Designing a nanobody against G-type lysozyme inhibitor

The target is the G-type lysozyme inhibitor from Pseudomonadota: MKPSAFLCAALLFAGLGSLHAEGVRKAIQFPKGQSSATLAASVVRGETDRYDITANAGQTMTVSISSKEENAAFTIYQPGYKSVVDDGVPTITGPTLAGAGEGEDAMKWEGPLPASGKYLIEVGGTRGSASYKLTVTIK

The starting nanobody, numbered sequentially rather than by an antibody scheme, is: QVQLQESGGGLVQAGGSLRLSCAASGNLRGYRITGWYRQAPGKEREFVAGIRHFSEYYADSVKGRFTISRDNAKNTVYLQMNSLKPEDTAVYYCAALLGSTDERYWGQGTQVTVSS

Co-folded model of the target and the binder:
Amino acid sequence: MKPSAFLCAALLFAGLGSLHAEGVRKAIQFPKGQSSATLAASVVRGETDRYDITANAGQTMTVSISSKEENAAFTIYQPGYKSVVDDGVPTITGPTLAGAGEGEDAMKWEGPLPASGKYLIEVGGTRGSASYKLTVTIK
Amino acid sequence: QVQLQESGGGLVQAGGSLRLSCAASGNLRGYRITGWYRQAPGKEREFVAGIRHFSEYYADSVKGRFTISRDNAKNTVYLQMNSLKPEDTAVYYCAALLGSTDERYWGQGTQVTVSS
Repeated sequence: MKPSAFLCAALLFAGLGSLHAEGVRKAIQFPKGQSSATLAASVVRGETDRYDITANAGQTMTVSISSKEENAAFTIYQPGYKSVVDDGVPTITGPTLAGAGEGEDAMKWEGPLPASGKYLIEVGGTRGSASYKLTVTIK
Repeated sequence: QVQLQESGGGLVQAGGSLRLSCAASGNLRGYRITGWYRQAPGKEREFVAGIRHFSEYYADSVKGRFTISRDNAKNTVYLQMNSLKPEDTAVYYCAALLGSTDERYWGQGTQVTVSS
């Protein structure tokens, strides 16, 4: 029973490193007593890192991303986004936050949240692979 | 509505390179160029390369030879095609989606001919 769990974890680790267009997937959690989190990561060209964060309508969220070459950006989807397959290609569809939509290459966003639920922050490189710091604040 | 204009096709010898461009104009609200397809004579249109936000996807037959890229300021998506083979001969189409309805729109196509 227990040896199978380690084998599954090892296979997942190896598989995740090889998958097309998918980087890491994490839920953002704030340190105890805080309303902000900063993380540092790298995203490979052609892949995205995905971060979930749960929040309530009317809260103010701030998202910022920095990178040495200013080559990392994000898109923020509102609760209710979907993953669909278009001709064999995975696609996320759904409403985004104004100013942090697809193709806007946002590096900073601030505003009141329009809905309660799970938001998705997708991070990617705008000129190849990027190392970045992402800061999310909700208040 | 959105208009898509492909360019950069032509005649090239095997082993050569071409760069295709797909520019979008008109009412761009909610539309994004999603990638490239191709259709050879007597065959069905097939996926070549796609771009979704920052993610890039490639058909196996073109991996390592073709690179998709995007210039958001120009509303343009590019397909850099290197190490071209006669089998790459086709009409190349770009496609765009309206994100709210998943409606797909096509350009008129650009001919790529690779001579041996």

Every structure here is computed, and every verdict on binding is a prediction from a modelled interface, not a measurement.

What happens when the starting design, our first baseline, takes R52→Y and F54→Q in CDR2 along with R104→N in CDR3?

Prediction: The trial is expected to reduce affinity greatly. In the baseline, R52 and R104 form salt bridges to the target's D86, R104 also pairs with its D87, and F54 lies against its T48, A73, F74, V123 and G124. The variant cannot be placed reliably. Losing both positive charge and a hydrophobic anchor may be responsible, but the edits cannot be judged separately.

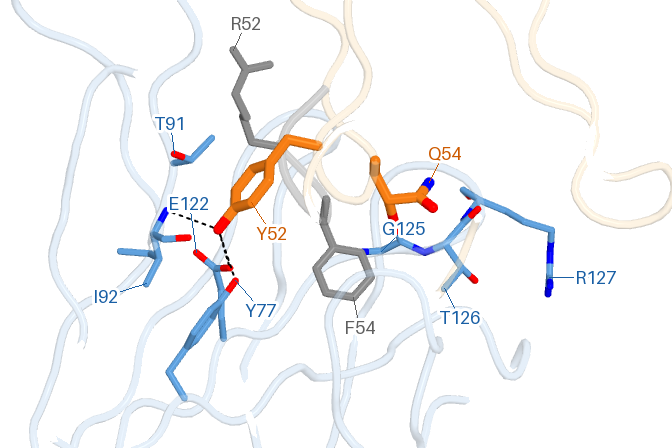
F54→Q and R52→Y, with old side chains gray, new ones orange and target residues, including Y77, T91, E122 and G125, blue. These views use one predicted model apiece and draw its polar contacts as dashes; a bond that most other predictions lack is treated as absent in the text.

How does F54→L fare alone?

Prediction: It comes out behind. Leucine is still hydrophobic, yet the model finds no dependable binding position. The target patch around A73 and G124 may suit a broad, flat ring better than a branched chain.

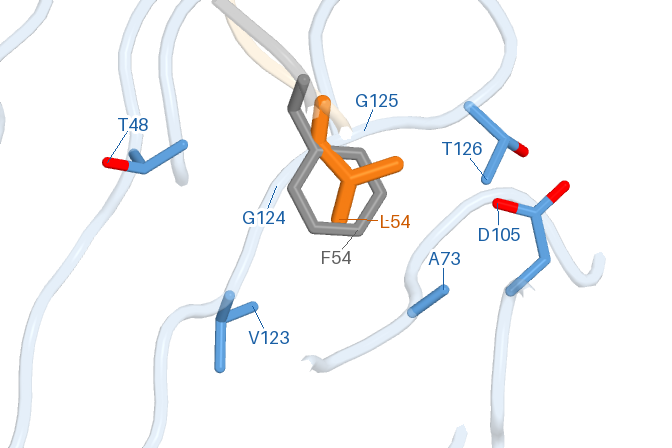
F54→L beside the target's T48, A73, V123 and G124.

What does D102→L in CDR3 do?

Prediction: This edit is expected to enhance affinity, and it joins the baseline. The binder's aspartate only grazes the target's T93, whereas leucine rests against it. Added nonpolar contact probably helps, as may removing a negative charge from a binder that faces an acidic surface.

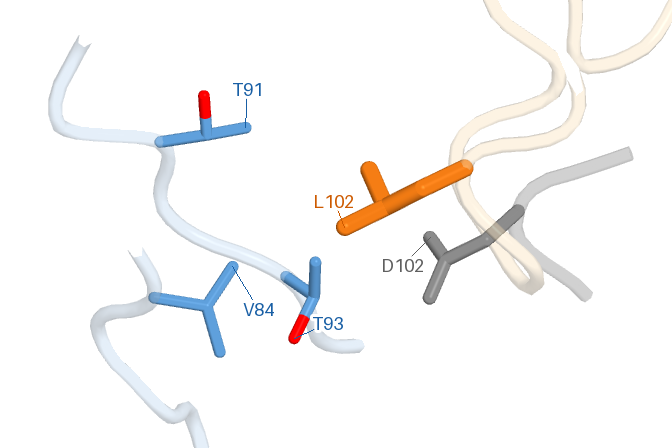
D102→L with the target's V84, T91 and T93.

What if the binder takes a small polar residue through F54→S?

Prediction: The design is inferior by the score. Serine trades the ring's packing for a hydrogen bond to the backbone of the target's G46, and the binder shifts. Its E56 loses hold of G46, while its R52 finds salt bridges with the target's E102 and E122 but comes near the like-charged R50. The new polar links apparently cannot replace the ring.

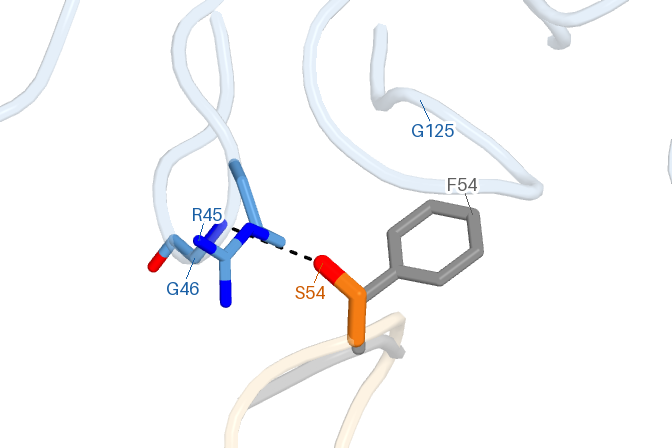
F54→S near the target's R45, G46 and G125, with the old binder laid onto the new pose.

How do R52→L and S55→G in CDR2 combine with G99→L in CDR3?

Prediction: Together they are expected to reduce affinity. L52 still touches the target's V89 but gives up arginine's links to D86 and T91. G55, like serine, makes only glancing contact, and L99 settles against the target's T93. Farther away, the binder's I68 and N72 lose hydrogen bonds to the target's R45 and D105. No single edit can be blamed.

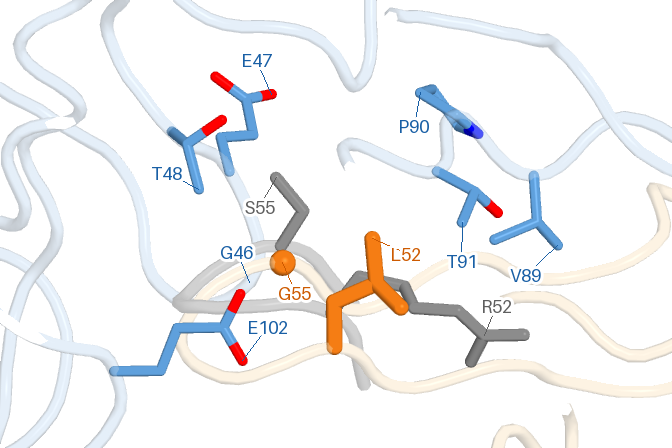
R52→L and S55→G among the target's G46, T48, V89 and T91.

What follows from shortening a CDR3 side chain with L102→A?

Prediction: Alanine comes out behind. Leucine reaches the target's T93, but alanine keeps no lasting contact, and the binder's R52 also exchanges V89 and T91 for other target partners. This suggests that leucine contributes through its reach as well as its lack of charge.

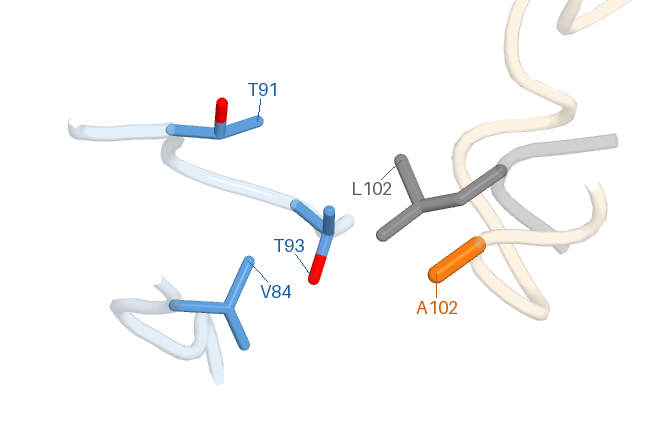
L102→A with the target's V84, T91 and T93.

Where does S55→N in CDR2 leave the design?

Prediction: It is inferior to the baseline by the score. Serine only skims the target around G46 and T48, while asparagine presses against T48 and hydrogen-bonds to it. Meanwhile, the binder's R52 leaves the target's V89 and T91 for Y77, P90 and I92. That rearrangement may cost more than the local bond earns.

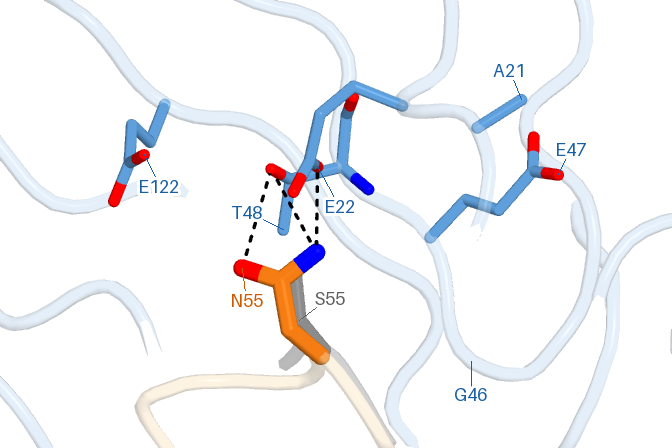
S55→N near the target's A21, G46, E47 and T48.

What is the effect of R104→Y in CDR3?

Prediction: Tyrosine is expected to reduce affinity. Arginine forms salt bridges with the target's D86 and D87, whereas tyrosine touches and hydrogen-bonds to D86 alone. The binder's L102 also loses the target's T93. A neutral hydroxyl is probably a poor substitute for positive charge beside neighboring carboxylates.

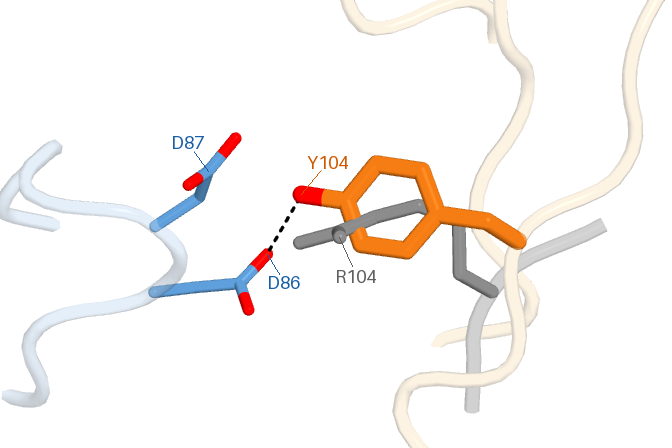
R104→Y with the target's D86 and D87.

How does an aromatic side chain do in L102→Y?

Prediction: The variant comes out behind. Tyrosine retains leucine's contact with the target's T93, adds a hydrogen bond there and extends to V84. Elsewhere, the binder's Y57 gains a bond to the backbone of the target's P90, and R52 loses contact with V89. These contacts do not readily explain the decline.

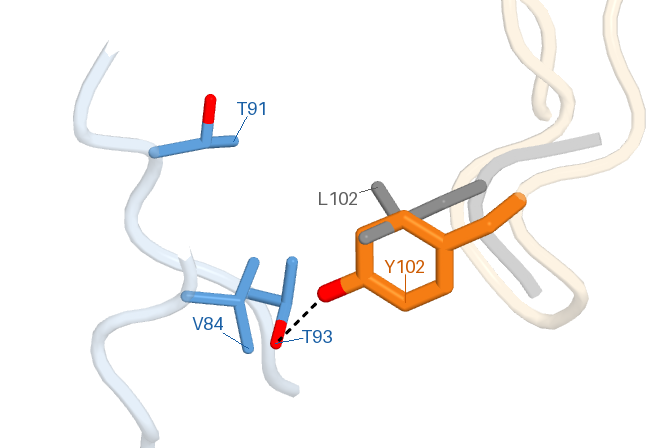
L102→Y with the target's V84, T91 and T93.

What results from R32→G in CDR1, F54→L in CDR2 and L102→F in CDR3?

Prediction: The combination is inferior by the score. Glycine forfeits arginine's salt bridge to the target's E102. L54 sits against the target's A73, G124 and T126, without the ring's contacts to T48, F74 and V123. The binder's F102 loses T93 and finds no stable partner. Any of these losses could matter, though F54→L has already fallen behind alone.

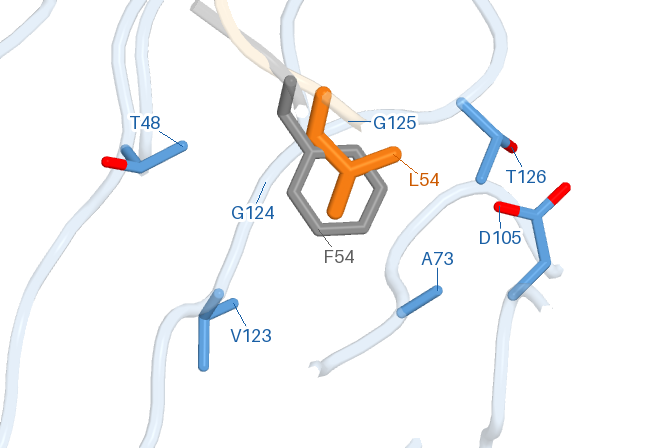
F54→L with the target's T48, A73, G124 and T126.

What about L97→V, near the base of CDR3?

Prediction: The edit is expected to reduce affinity. Both side chains merely brush the target's D86, so contacts offer no explanation. Valine's branching close to the backbone might alter how the loop sits.

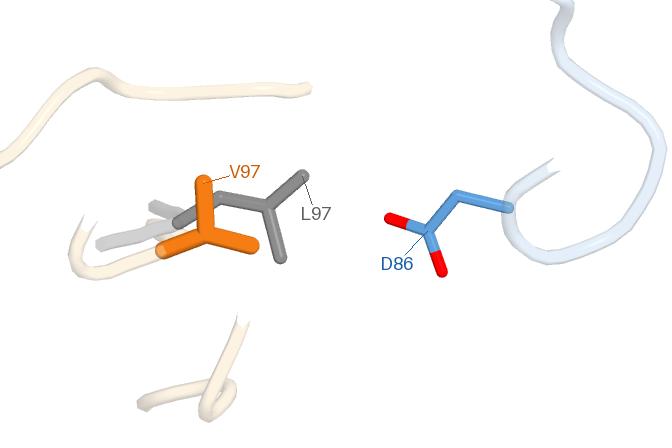
L97→V beside the target's D86.

How does the design respond to R52→P in CDR2?

Prediction: Proline comes out far ahead and enters the baseline. It keeps contact with the target's V89 while surrendering arginine's salt bridge to D86 and hydrogen bond to T91. The binder's S55 gains a backbone hydrogen bond with the target's T48 and its L102 reaches V84, although N72 loses a bond to G103. Proline restricts the backbone, so it may hold CDR2 in a shape that fits, which would matter more here than arginine's charge.

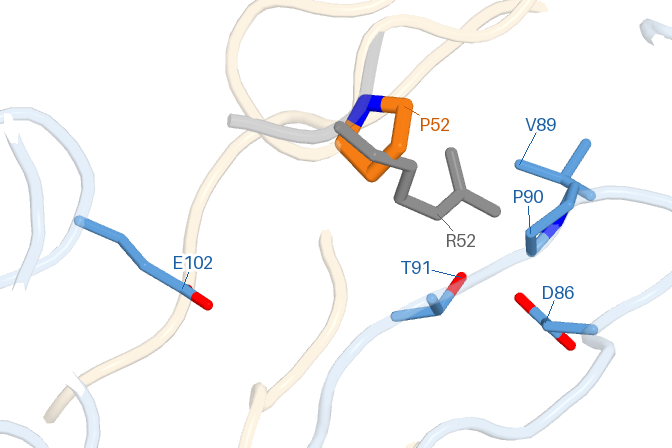
R52→P with the target's D86, V89, P90 and T91.

What does exchanging basic residues through R104→K do?

Prediction: The two are about level by the score, and arginine stays. Lysine preserves the salt bridges to the target's D86 and D87. Set beside the tyrosine result, this suggests that positive charge matters more than the group carrying it.

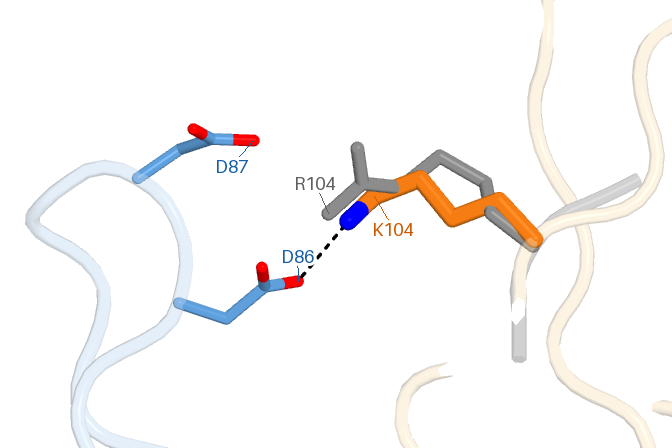
R104→K with the target's D86 and D87.

What comes of R32→I in CDR1, H53→Q in CDR2 and G99→L in CDR3?

Prediction: The set is expected to enhance affinity, and all three edits pass into the baseline. I32 and Q53 maintain their predecessors' contact with the target's E102, and L99 joins them where glycine only grazed T93 and G94. Glutamine hydrogen-bonds to the target's T75, replacing histidine's bond to E122, while the binder's L102 lets go of T93. Closer packing around the glutamate's carbon chain may help, but the credit belongs to the group.

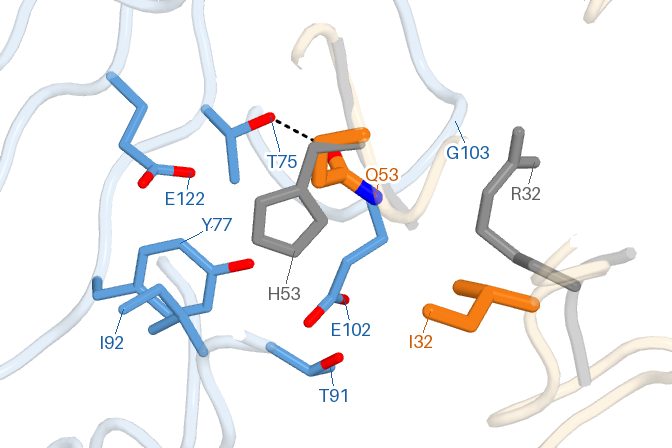
H53→Q and R32→I near the target's T75, Y77, E102 and E122.

How does I32→L in CDR1 compare?

Prediction: Affinity is expected to stay about the same, so isoleucine is kept. Leucine touches the target's E102 more lightly, which suggests that a snug fit at this binder position is not critical.

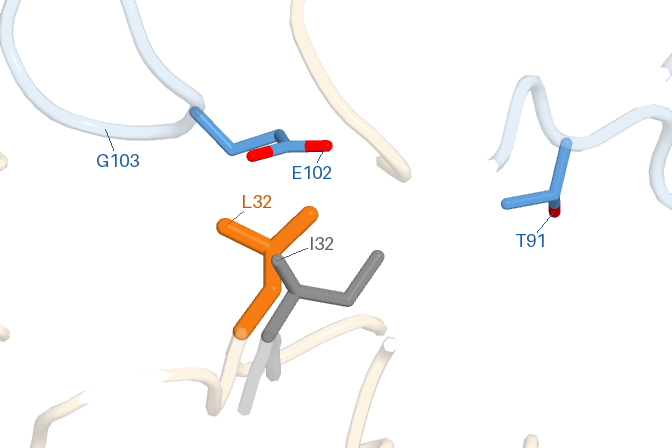
I32→L with the target's T91, E102 and G103.

What happens with P52→G in CDR2?

Prediction: Glycine is far inferior by the score. Proline nestles against the target's V89 and T91 in the baseline, while the glycine variant yields no trustworthy complex. Glycine removes both the ring's surface and its backbone restraint, and either loss could be responsible.

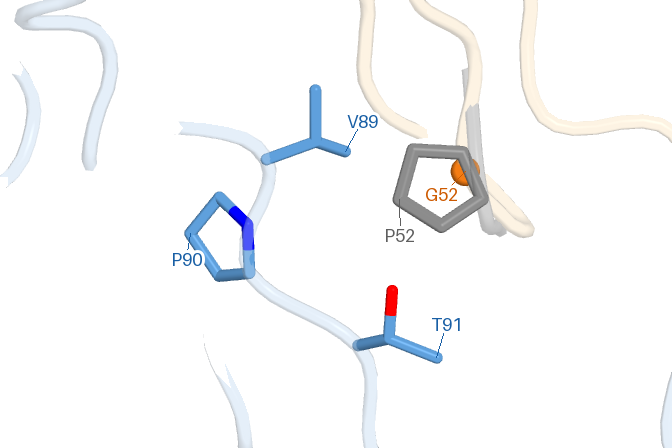
P52→G with the target's V89, P90 and T91.

The best design overall carries R32→I, R52→P, H53→Q, G99→L and D102→L. It comes out far ahead of the start in the prediction, with a confidently modelled interface.

Its sequence is: QVQLQESGGGLVQAGGSLRLSCAASGNLRGYIITGWYRQAPGKEREFVAGIPQFSEYYADSVKGRFTISRDNAKNTVYLQMNSLKPEDTAVYYCAALLLSTLERYWGQGTQVTVSS

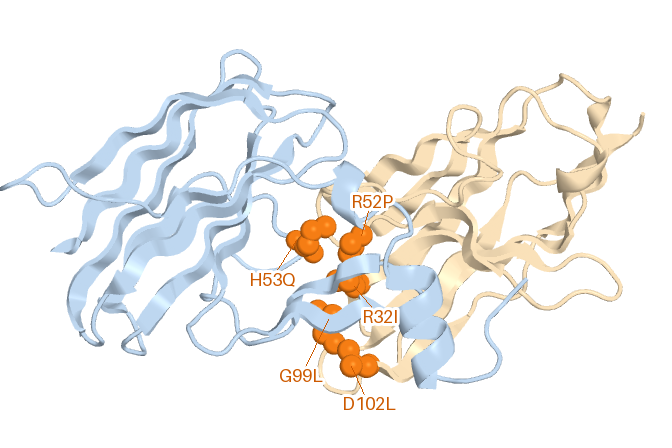
The whole final complex, with the target pale blue, the binder pale orange and the side chains that differ from the start as orange spheres.

For this target, the predictions favor a CDR2 with proline at 52, against the target's V89 and T91, and phenylalanine at 54, over its A73, V123 and G124. They prefer serine to asparagine at 55, beside the target's T48. In CDR3 they favor arginine or lysine at 104 for the target's D86 and D87, leucine at 97 beside D86, and leucine at 102 near V84. Around the target's E102 they support I32, Q53 and L99 as a set, with leucine also tolerated at 32.

Several binder residues that were never edited also carry the modelled interface. Y37 hydrogen-bonds to the target's D87, F47 and Y57 lie against its V89, E56 pairs with its R45, I68 bonds to R45 through the backbone, and N72 bonds to D105. Their replacements remain untested.

The predictions argue against glycine at binder position 52, leucine or serine at 54, valine at 97, aspartate, alanine or tyrosine at 102, and losing the positive charge at 104. They also caution against choosing a residue simply because it adds a hydrogen bond, since serine at 54, asparagine at 55 and tyrosine at 102 each do so and still come out behind.